# A minibinder against CcmA

The target is the integral membrane protein CcmA from Bacteroidota, involved in cell shape determination; the sequence may cover only one domain.

Target sequence: MRNSKSKSKSDHSIESQPIDTVIGTDILFKGDIRGESIIRVDGTVEGNLSLSKGIVVGEKAKVTGNLKSDRIIIYGSISGDIECKELNIKSSGTVNGNIQADNVEIEMGGKYNGNLSMQPSPPLHRQKTKKTAESNG

Starting binder, 70 residues: GVERLRITSEYMEKDPSGKDIDGNVLKLEFYDEDDELLETRYIILKSPDATELNLNIEVLKGGKVVIEIN

Backbone model:
Amino acid sequence: MRNSKSKSKSDHSIESQPIDTVIGTDILFKGDIRGESIIRVDGTVEGNLSLSKGIVVGEKAKVTGNLKSDRIIIYGSISGDIECKELNIKSSGTVNGNIQADNVEIEMGGKYNGNLSMQPSPPLHRQKTKKTAESNG
Amino acid sequence: GVERLRITSEYMEKDPSGKDIDGNVLKLEFYDEDDELLETRYIILKSPDATELNLNIEVLKGGKVVIEIN
Repeated sequence: MRNSKSKSKSDHSIESQPIDTVIGTDILFKGDIRGESIIRVDGTVEGNLSLSKGIVVGEKAKVTGNLKSDRIIIYGSISGDIECKELNIKSSGTVNGNIQADNVEIEMGGKYNGNLSMQPSPPLHRQKTKKTAESNG
Repeated sequence: GVERLRITSEYMEKDPSGKDIDGNVLKLEFYDEDDELLETRYIILKSPDATELNLNIEVLKGGKVVIEIN
């Protein structure tokens, strides 16, 4: 009942991976954090977060600054720019700023305002001549 | 109603009705609470090589999605 576990079969699910760093609810952290692990933020961060495997921003969290990760999950509030592969804005989540991502999901209640930049997926089975495209194997 | 919106980008030669696009689009997929796809909508970017769009998105209770394009 309370023990919902990851239902995803994806190897890249943040919920199935250990979280090595947690910024607690009553913490105000000013600075930049860089790493190759997953961080969960439940407090307030002023600065930039660059954690390659994942960033989880909890419901009470407020982050001002830039976030860079492969996968970012937002339950709280972000003011700044986001660069990732997959972004998930949950029902309580709010993002204000620029997003550069491959995949953005917004759940009911979620909000986004800003400039969304997405690179189109590569044409795996249908090729068209584009500028600078090379077809030599 | 809509419980989740998924946004991706792709190059589109023709839309589903056969209209020529030959450009990048945002693909918006609207899912219900049972994870069933309700609707797919495309936003054509302002130039053939464009990769960005300024917008405001609110996925509201009751399955309504407000999208403003600036």

All structures here are predicted, and every binding outcome is inferred from them rather than measured.

## Binder strands 1 and 4 beside target Asp102 to Gly110

Mutant p.Val59Ile versus the working design, at this point the starting binder: predicted worse. Binder Val59, on strand 4, rests against target Ile106, Glu107 and Met108 and makes backbone hydrogen bonds to target Gly109 and Gly110. Isoleucine keeps the packing but loses the Gly110 bond, and binder Lys61 leaves target Met108. The extra carbon may hold the two backbones slightly apart. Val59 stays.

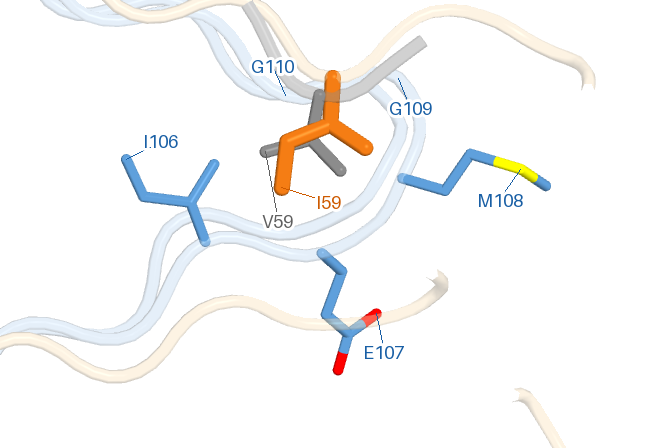
The p.Val59Ile site, with the old side chain in gray, the new one in orange, and target Ile106 to Gly110 in blue. Here and below, any dashes link polar atoms that lie close in one sampled model; the text counts only contacts that most of the models share.

Evaluated next is p.Leu5Phe, which is predicted to bind far more weakly than the working design. Binder Leu5, on strand 1, pairs its backbone with target Ile106. With phenylalanine, the binder has no reliable placement on the target, so there are no new contacts to read. A rigid ring may be too bulky for this strand pairing. Leu5 stays.

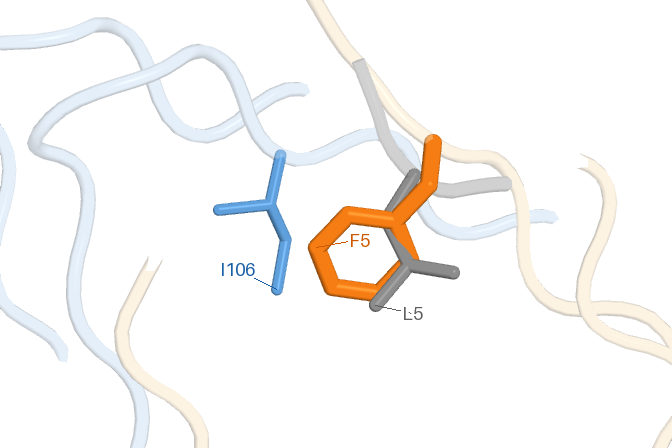
The p.Leu5Phe site beside target Ile106.

The computed outcome of p.Thr8Leu is a loss in engagement of the target. Binder Thr8, on strand 1, lies against target Asn103, whereas leucine only grazes target Asp102, Asn103 and Met118. Binder Ser9 gains contact with target Pro120. Threonine favors strands and suits a polar neighbor, which may explain its advantage. The mutation is dropped.

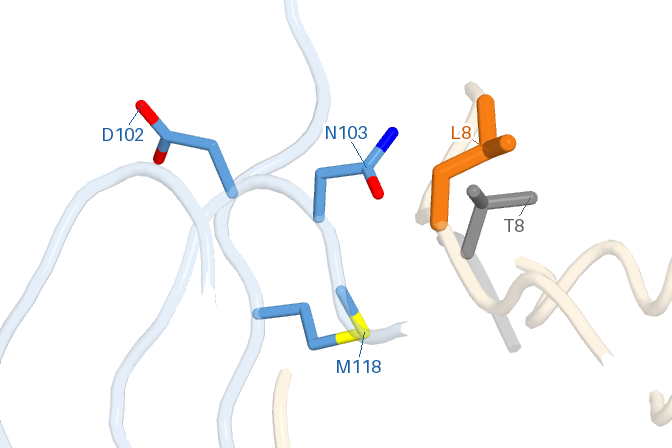
The p.Thr8Leu site with target Asp102, Asn103 and Met118.

With p.Glu3Tyr, the binder is expected to bind more tightly. At this strand 1 position, both residues pair with the backbone of target Met108 and lie against that residue. An aromatic ring is plausibly a better partner for methionine than a carboxylate is. Elsewhere, binder Arg4 gains packing with target Glu105, and binder Lys61 loses contact with target Met108. This mutant becomes the working design.

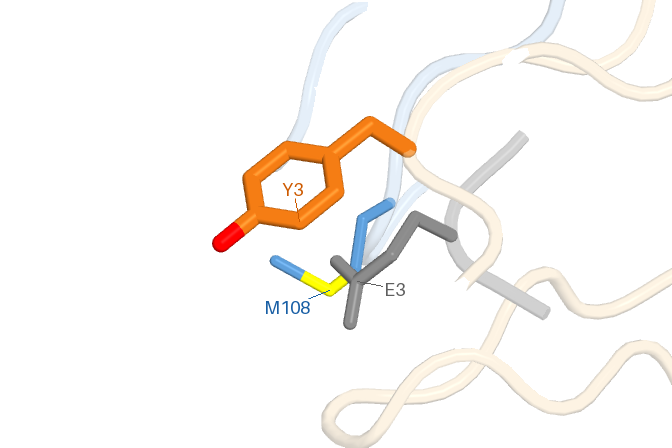
The p.Glu3Tyr site beside target Met108.

## An outlying binder loop and the length of strand 4

When p.Glu36Asn is applied, predicted binding stays about the same. Binder residue 36 sits in a loop, and neither glutamate nor asparagine makes a lasting contact with the target. The charge removed here probably has little part in the interface. The working design keeps Glu36.

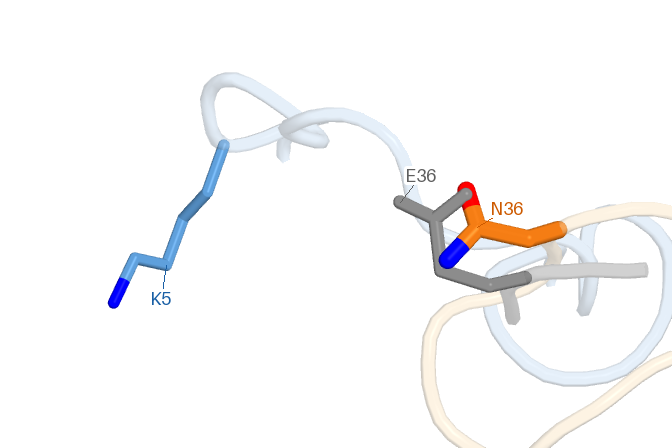
The p.Glu36Asn site, shown with target Lys5.

Should the binder carry p.Leu53Arg, its predicted affinity holds roughly steady. Leucine and arginine make the same backbone hydrogen bond from strand 4 to target Leu116, although binder Arg4 loses its packing with target Glu105. Tolerance of such a large chemical change suggests that position 53 contributes mainly through its backbone. The mutation is not carried forward.

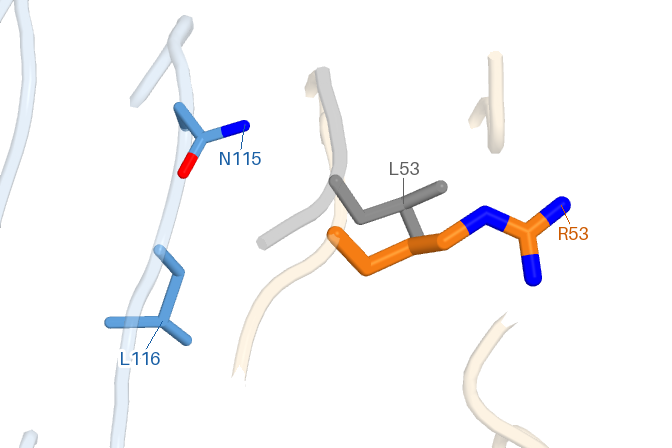
The p.Leu53Arg site with target Asn115 and Leu116.

Mutant p.Glu58Leu versus the working design: predicted far worse. Both side chains lie against target Lys111 from strand 4. Binder Ile7 loses contact with target Met118, while binder Glu13 gains a salt bridge to target Lys128 and binder Lys61 returns to target Met108. These shifts do not explain the size of the loss; a nonpolar side chain may simply be ill suited beside the lysine. Glu58 stays.

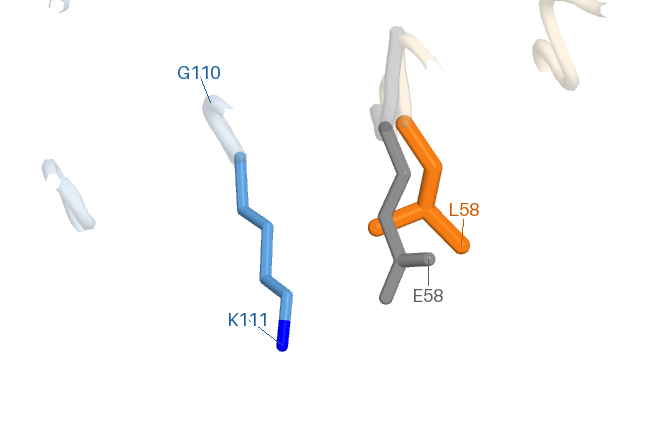
The p.Glu58Leu site with target Gly110 and Lys111.

On evaluation, p.Glu52Thr is predicted to bind about as strongly as the working design. Binder Glu52, on strand 4, lies across target Asn115 and Ser117, with a hydrogen bond to Asn115. Threonine touches both but bonds to Ser117 instead, and binder Arg4 loses its packing with target Glu105. One polar contact appears to stand in for another. Glu52 is retained.

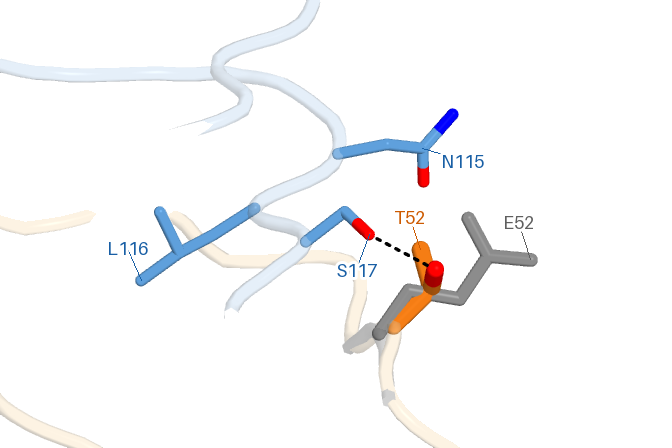
The p.Glu52Thr site with target Asn115, Leu116 and Ser117.

The modelled outcome of p.Leu55Tyr is a large loss in engagement. Binder Leu55, in the middle of strand 4, pairs its backbone with target Gly114 and sets its side chain against target Leu116. The tyrosine mutant gives no trustworthy bound arrangement. Its longer, hydroxyl-tipped ring probably fits poorly in a nonpolar space that accommodates leucine. Leu55 stays.

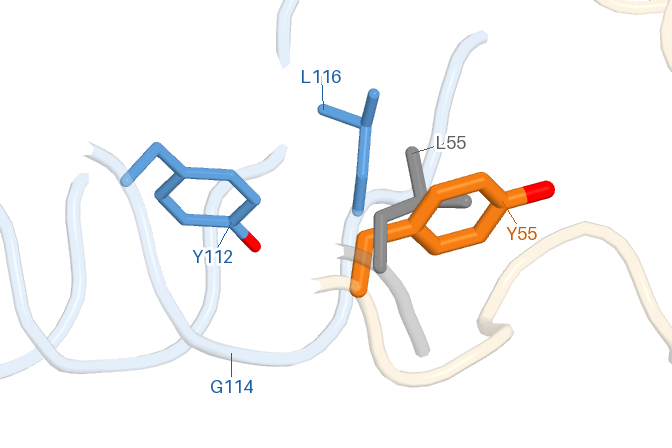
The p.Leu55Tyr site with target Tyr112, Gly114 and Leu116.

With p.Leu53Ala, tighter binding is expected. Alanine preserves the backbone hydrogen bond to target Leu116. Binder Glu58 gains a salt bridge to target Lys111, while binder Ile7 loses contact with target Met118. Since leucine and arginine perform alike here, the benefit may come from small size, which could let strand 4 settle against the target. The working design now carries p.Glu3Tyr and p.Leu53Ala.

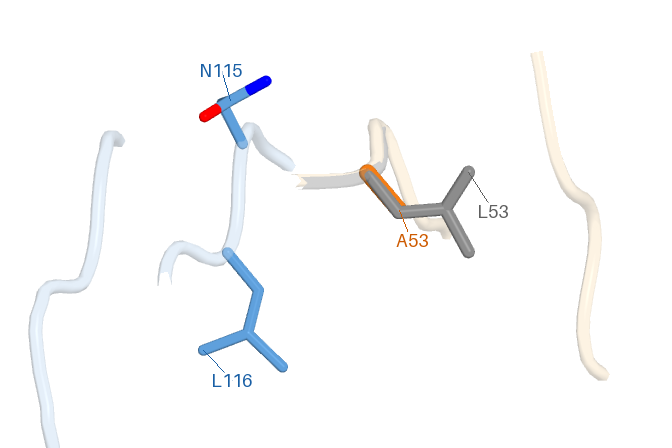
The p.Leu53Ala site with target Asn115 and Leu116.

When p.Glu52Ser is applied, modelled binding persists essentially unchanged. Binder Glu52 now touches target Asn115 and Ser117 without a hydrogen bond, and the shorter serine reaches only Ser117. Binder Asn54 also loses contact with target Asn115, and the salt bridge from binder Glu58 to target Lys111 disappears. These contacts seem to be dispensable, but serine offers no gain and is not adopted.

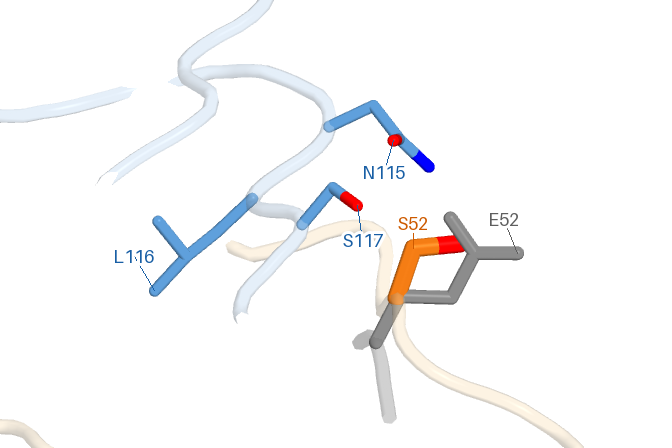
The p.Glu52Ser site with target Asn115, Leu116 and Ser117.

Should the binder carry p.Glu58Leu, this time alongside Ala53, its predicted affinity falls sharply. Leucine still lies against target Lys111 but cannot form the salt bridge that glutamate makes, and binder Asn54 loses contact with target Asn115. The missing bridge is unlikely to be the whole cause, since p.Glu52Ser loses it at no apparent cost. Leucine itself seems to suit this site poorly in both backgrounds. Glu58 stays.

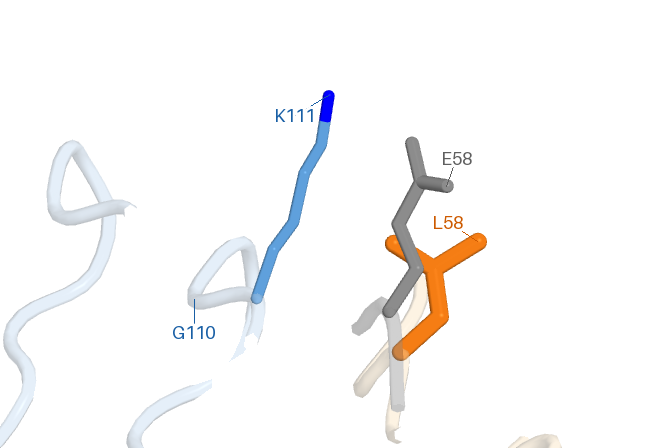
The p.Glu58Leu mutation beside target Gly110 and Lys111.

## Around target Leu116 to Ser121 and Ile106 to Lys111

Mutant p.Ile7Arg versus the working design: predicted far worse. Binder Ile7, on strand 1, pairs its backbone with target Val104 and rests against target Leu116. With arginine, the prediction settles on no dependable complex. The likely difficulty is placing a long, charged side chain in a nonpolar spot where it would have to shed water. Ile7 stays.

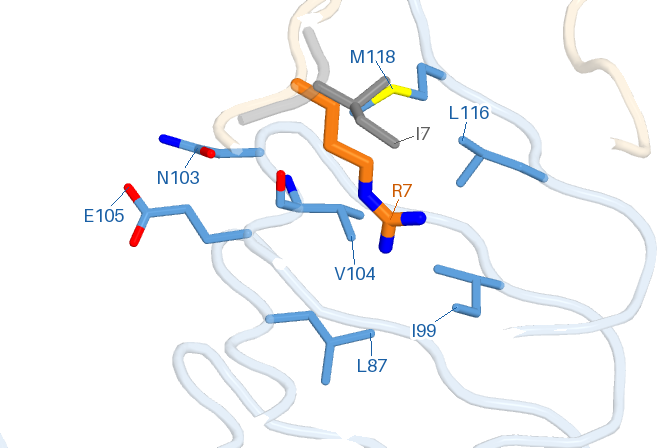
The p.Ile7Arg mutant laid onto the earlier design's pose, with target residues including Leu87, Ile99, Val104, Leu116 and Met118.

Evaluation of p.Val59Thr predicts weaker binding than the working design. Threonine has nearly the shape of valine, keeps the backbone pairing, and adds hydrogen bonds to the backbone of target Glu107, Gly109 and Gly110. It loses the packing with target Glu107, however, and binder Glu58 loses its salt bridge to target Lys111. The added bonds may not repay the cost of burying a hydroxyl beside target Ile106 and Met108. Val59 stays.

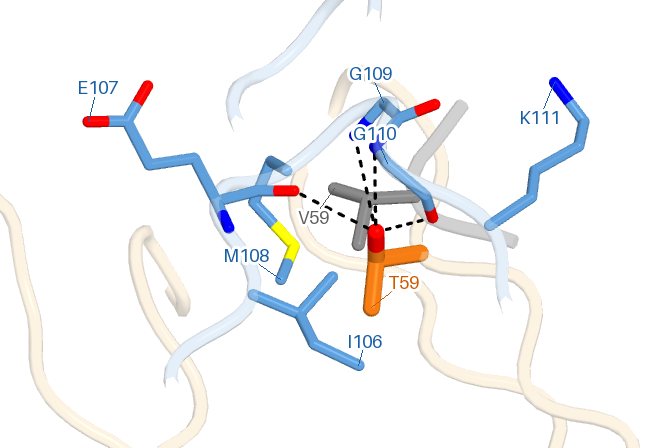
The p.Val59Thr site with target Ile106 through Lys111.

For p.Ser9Asp, the computed outcome is a large loss in engagement. Binder Ser9, on strand 1, sits against target Met118 and makes a backbone hydrogen bond to target Ser121. The aspartate mutant cannot be placed on the target with any certainty. A larger, charged group may be hard to accommodate so close to the methionine. The mutation is dropped.

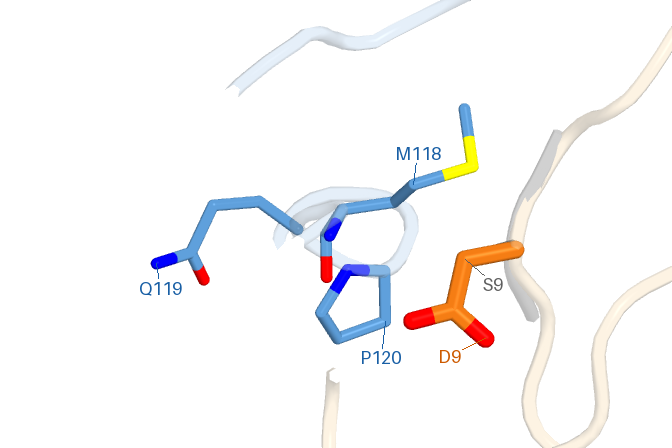
The p.Ser9Asp site with target Met118, Gln119 and Pro120.

With p.Leu26Phe, the binder is expected to hold the target more tightly. From strand 2, binder Leu26 reaches only target Met118, while phenylalanine covers both Leu116 and Met118. Broader coverage of this hydrophobic patch is the likely benefit, and it comes even though binder Glu58 loses its salt bridge to target Lys111. The mutation joins p.Glu3Tyr and p.Leu53Ala in the working design.

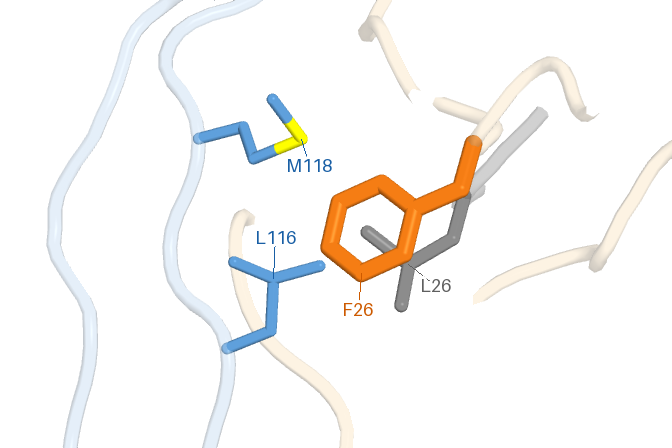
The p.Leu26Phe site with target Leu116 and Met118.

When p.Ser9Gln is applied, binding is predicted to weaken greatly. Glutamine touches target Met118 and Pro120 but lacks serine's backbone hydrogen bond to target Ser121, and binder Asn24 loses its contact with Pro120. New contacts from binder Asn56 to target Asn113 and binder Ile57 to target Tyr112 do not compensate. Taken with the aspartate result, this suggests that larger side chains displace the target's loop. Ser9 stays.

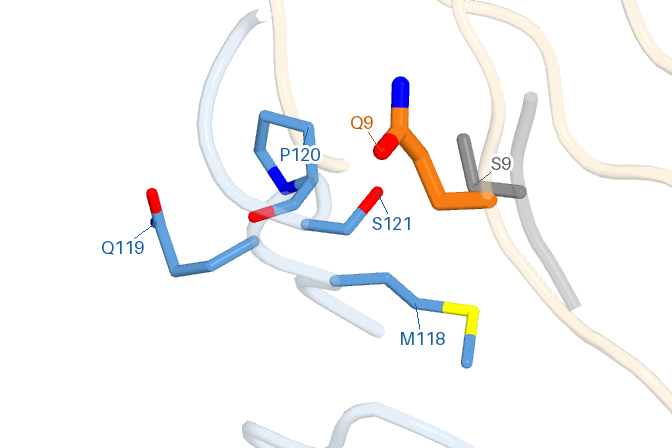
The p.Ser9Gln site with target Met118 through Ser121.

Should the binder carry p.Glu10Arg, its computed affinity remains about level. At this strand 1 position, glutamate and arginine both merely brush target Pro120 and Ser121. Reversing the charge probably matters little because the side chain lies at the rim of the interface. Glu10 is retained.

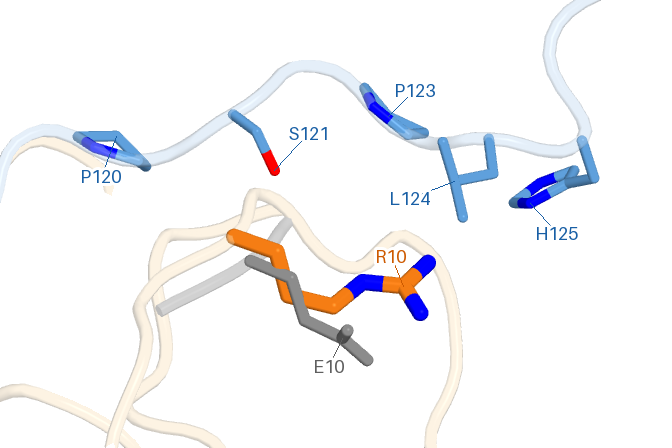
The p.Glu10Arg site with target Pro120, Ser121, Pro123, Leu124 and His125.

Mutant p.Glu58Arg versus the working design: predicted roughly equivalent. Arginine lies along target Lys111 as glutamate does, and binder Asn56 gains packing and a hydrogen bond with target Asn113. A negative charge is therefore not required here. Glutamate and arginine share a flexible stem and a water-friendly tip, which may be what leucine lacks. The working design keeps Glu58.

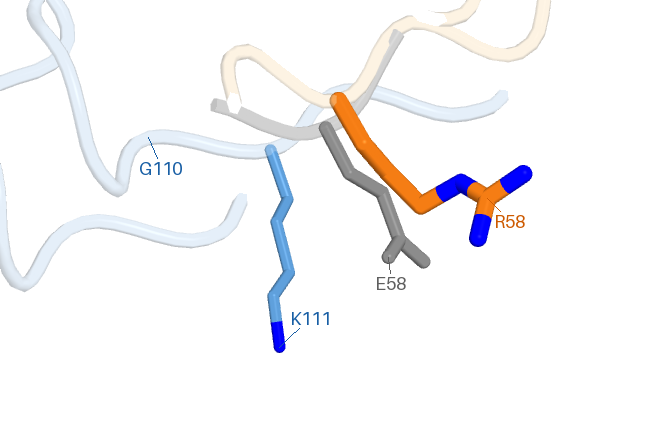
The p.Glu58Arg site with target Gly110 and Lys111.

## The whole interface

The best design carries p.Glu3Tyr, p.Leu26Phe and p.Leu53Ala. It is predicted to bind far better than the starting binder, and its interface is modelled with confidence.

Final binder: GVYRLRITSEYMEKDPSGKDIDGNVFKLEFYDEDDELLETRYIILKSPDATEANLNIEVLKGGKVVIEIN

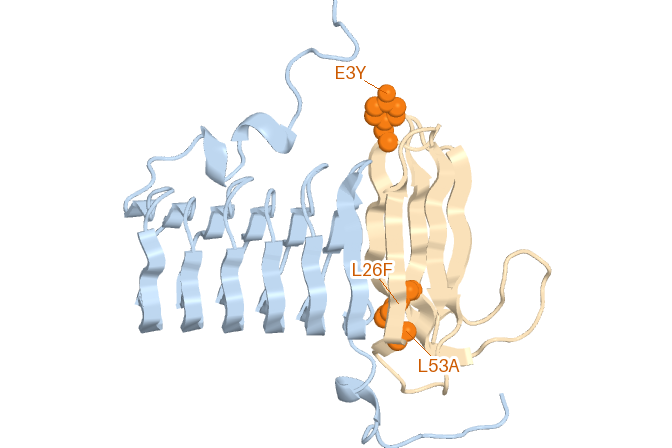
The final complex, with the target in pale blue, the binder in pale orange, and the side chains that differ from the start as orange spheres.

The predictions favor a binder that pairs its backbone with two stretches of the target. Binder residues 3, 5 and 7 on strand 1 bond to target Met108, Ile106 and Val104. Binder residues 51, 53, 55, 57 and 59, on and just before strand 4, follow the target from Met118 back to Gly109.

On this framework, the favored side chains are mostly nonpolar and closely sized. Aromatic rings help at binder position 3, against target Met108, and at position 26, over target Leu116 and Met118. Binder Leu5, Ile7, Leu55 and Val59 each outperform the replacements tried. Small residues are preferred at binder position 53, where alanine does best, and at position 9, where serine preserves the backbone bond to target Ser121. Binder position 58, beside target Lys111, does well with a flexible side chain of either charge, while positions 10, 36 and 52 tolerate the polar substitutions tried.

The predictions argue against aromatic rings at binder positions 5 and 55, arginine at 7, leucine at 8 or 58, side chains larger than serine at 9, and a bulkier or more polar substitute for valine at 59. Added hydrogen bonds and salt bridges are not a dependable guide to improvement. The favored designs keep the strand pairing intact and cover the target's hydrophobic residues where there is room to do so.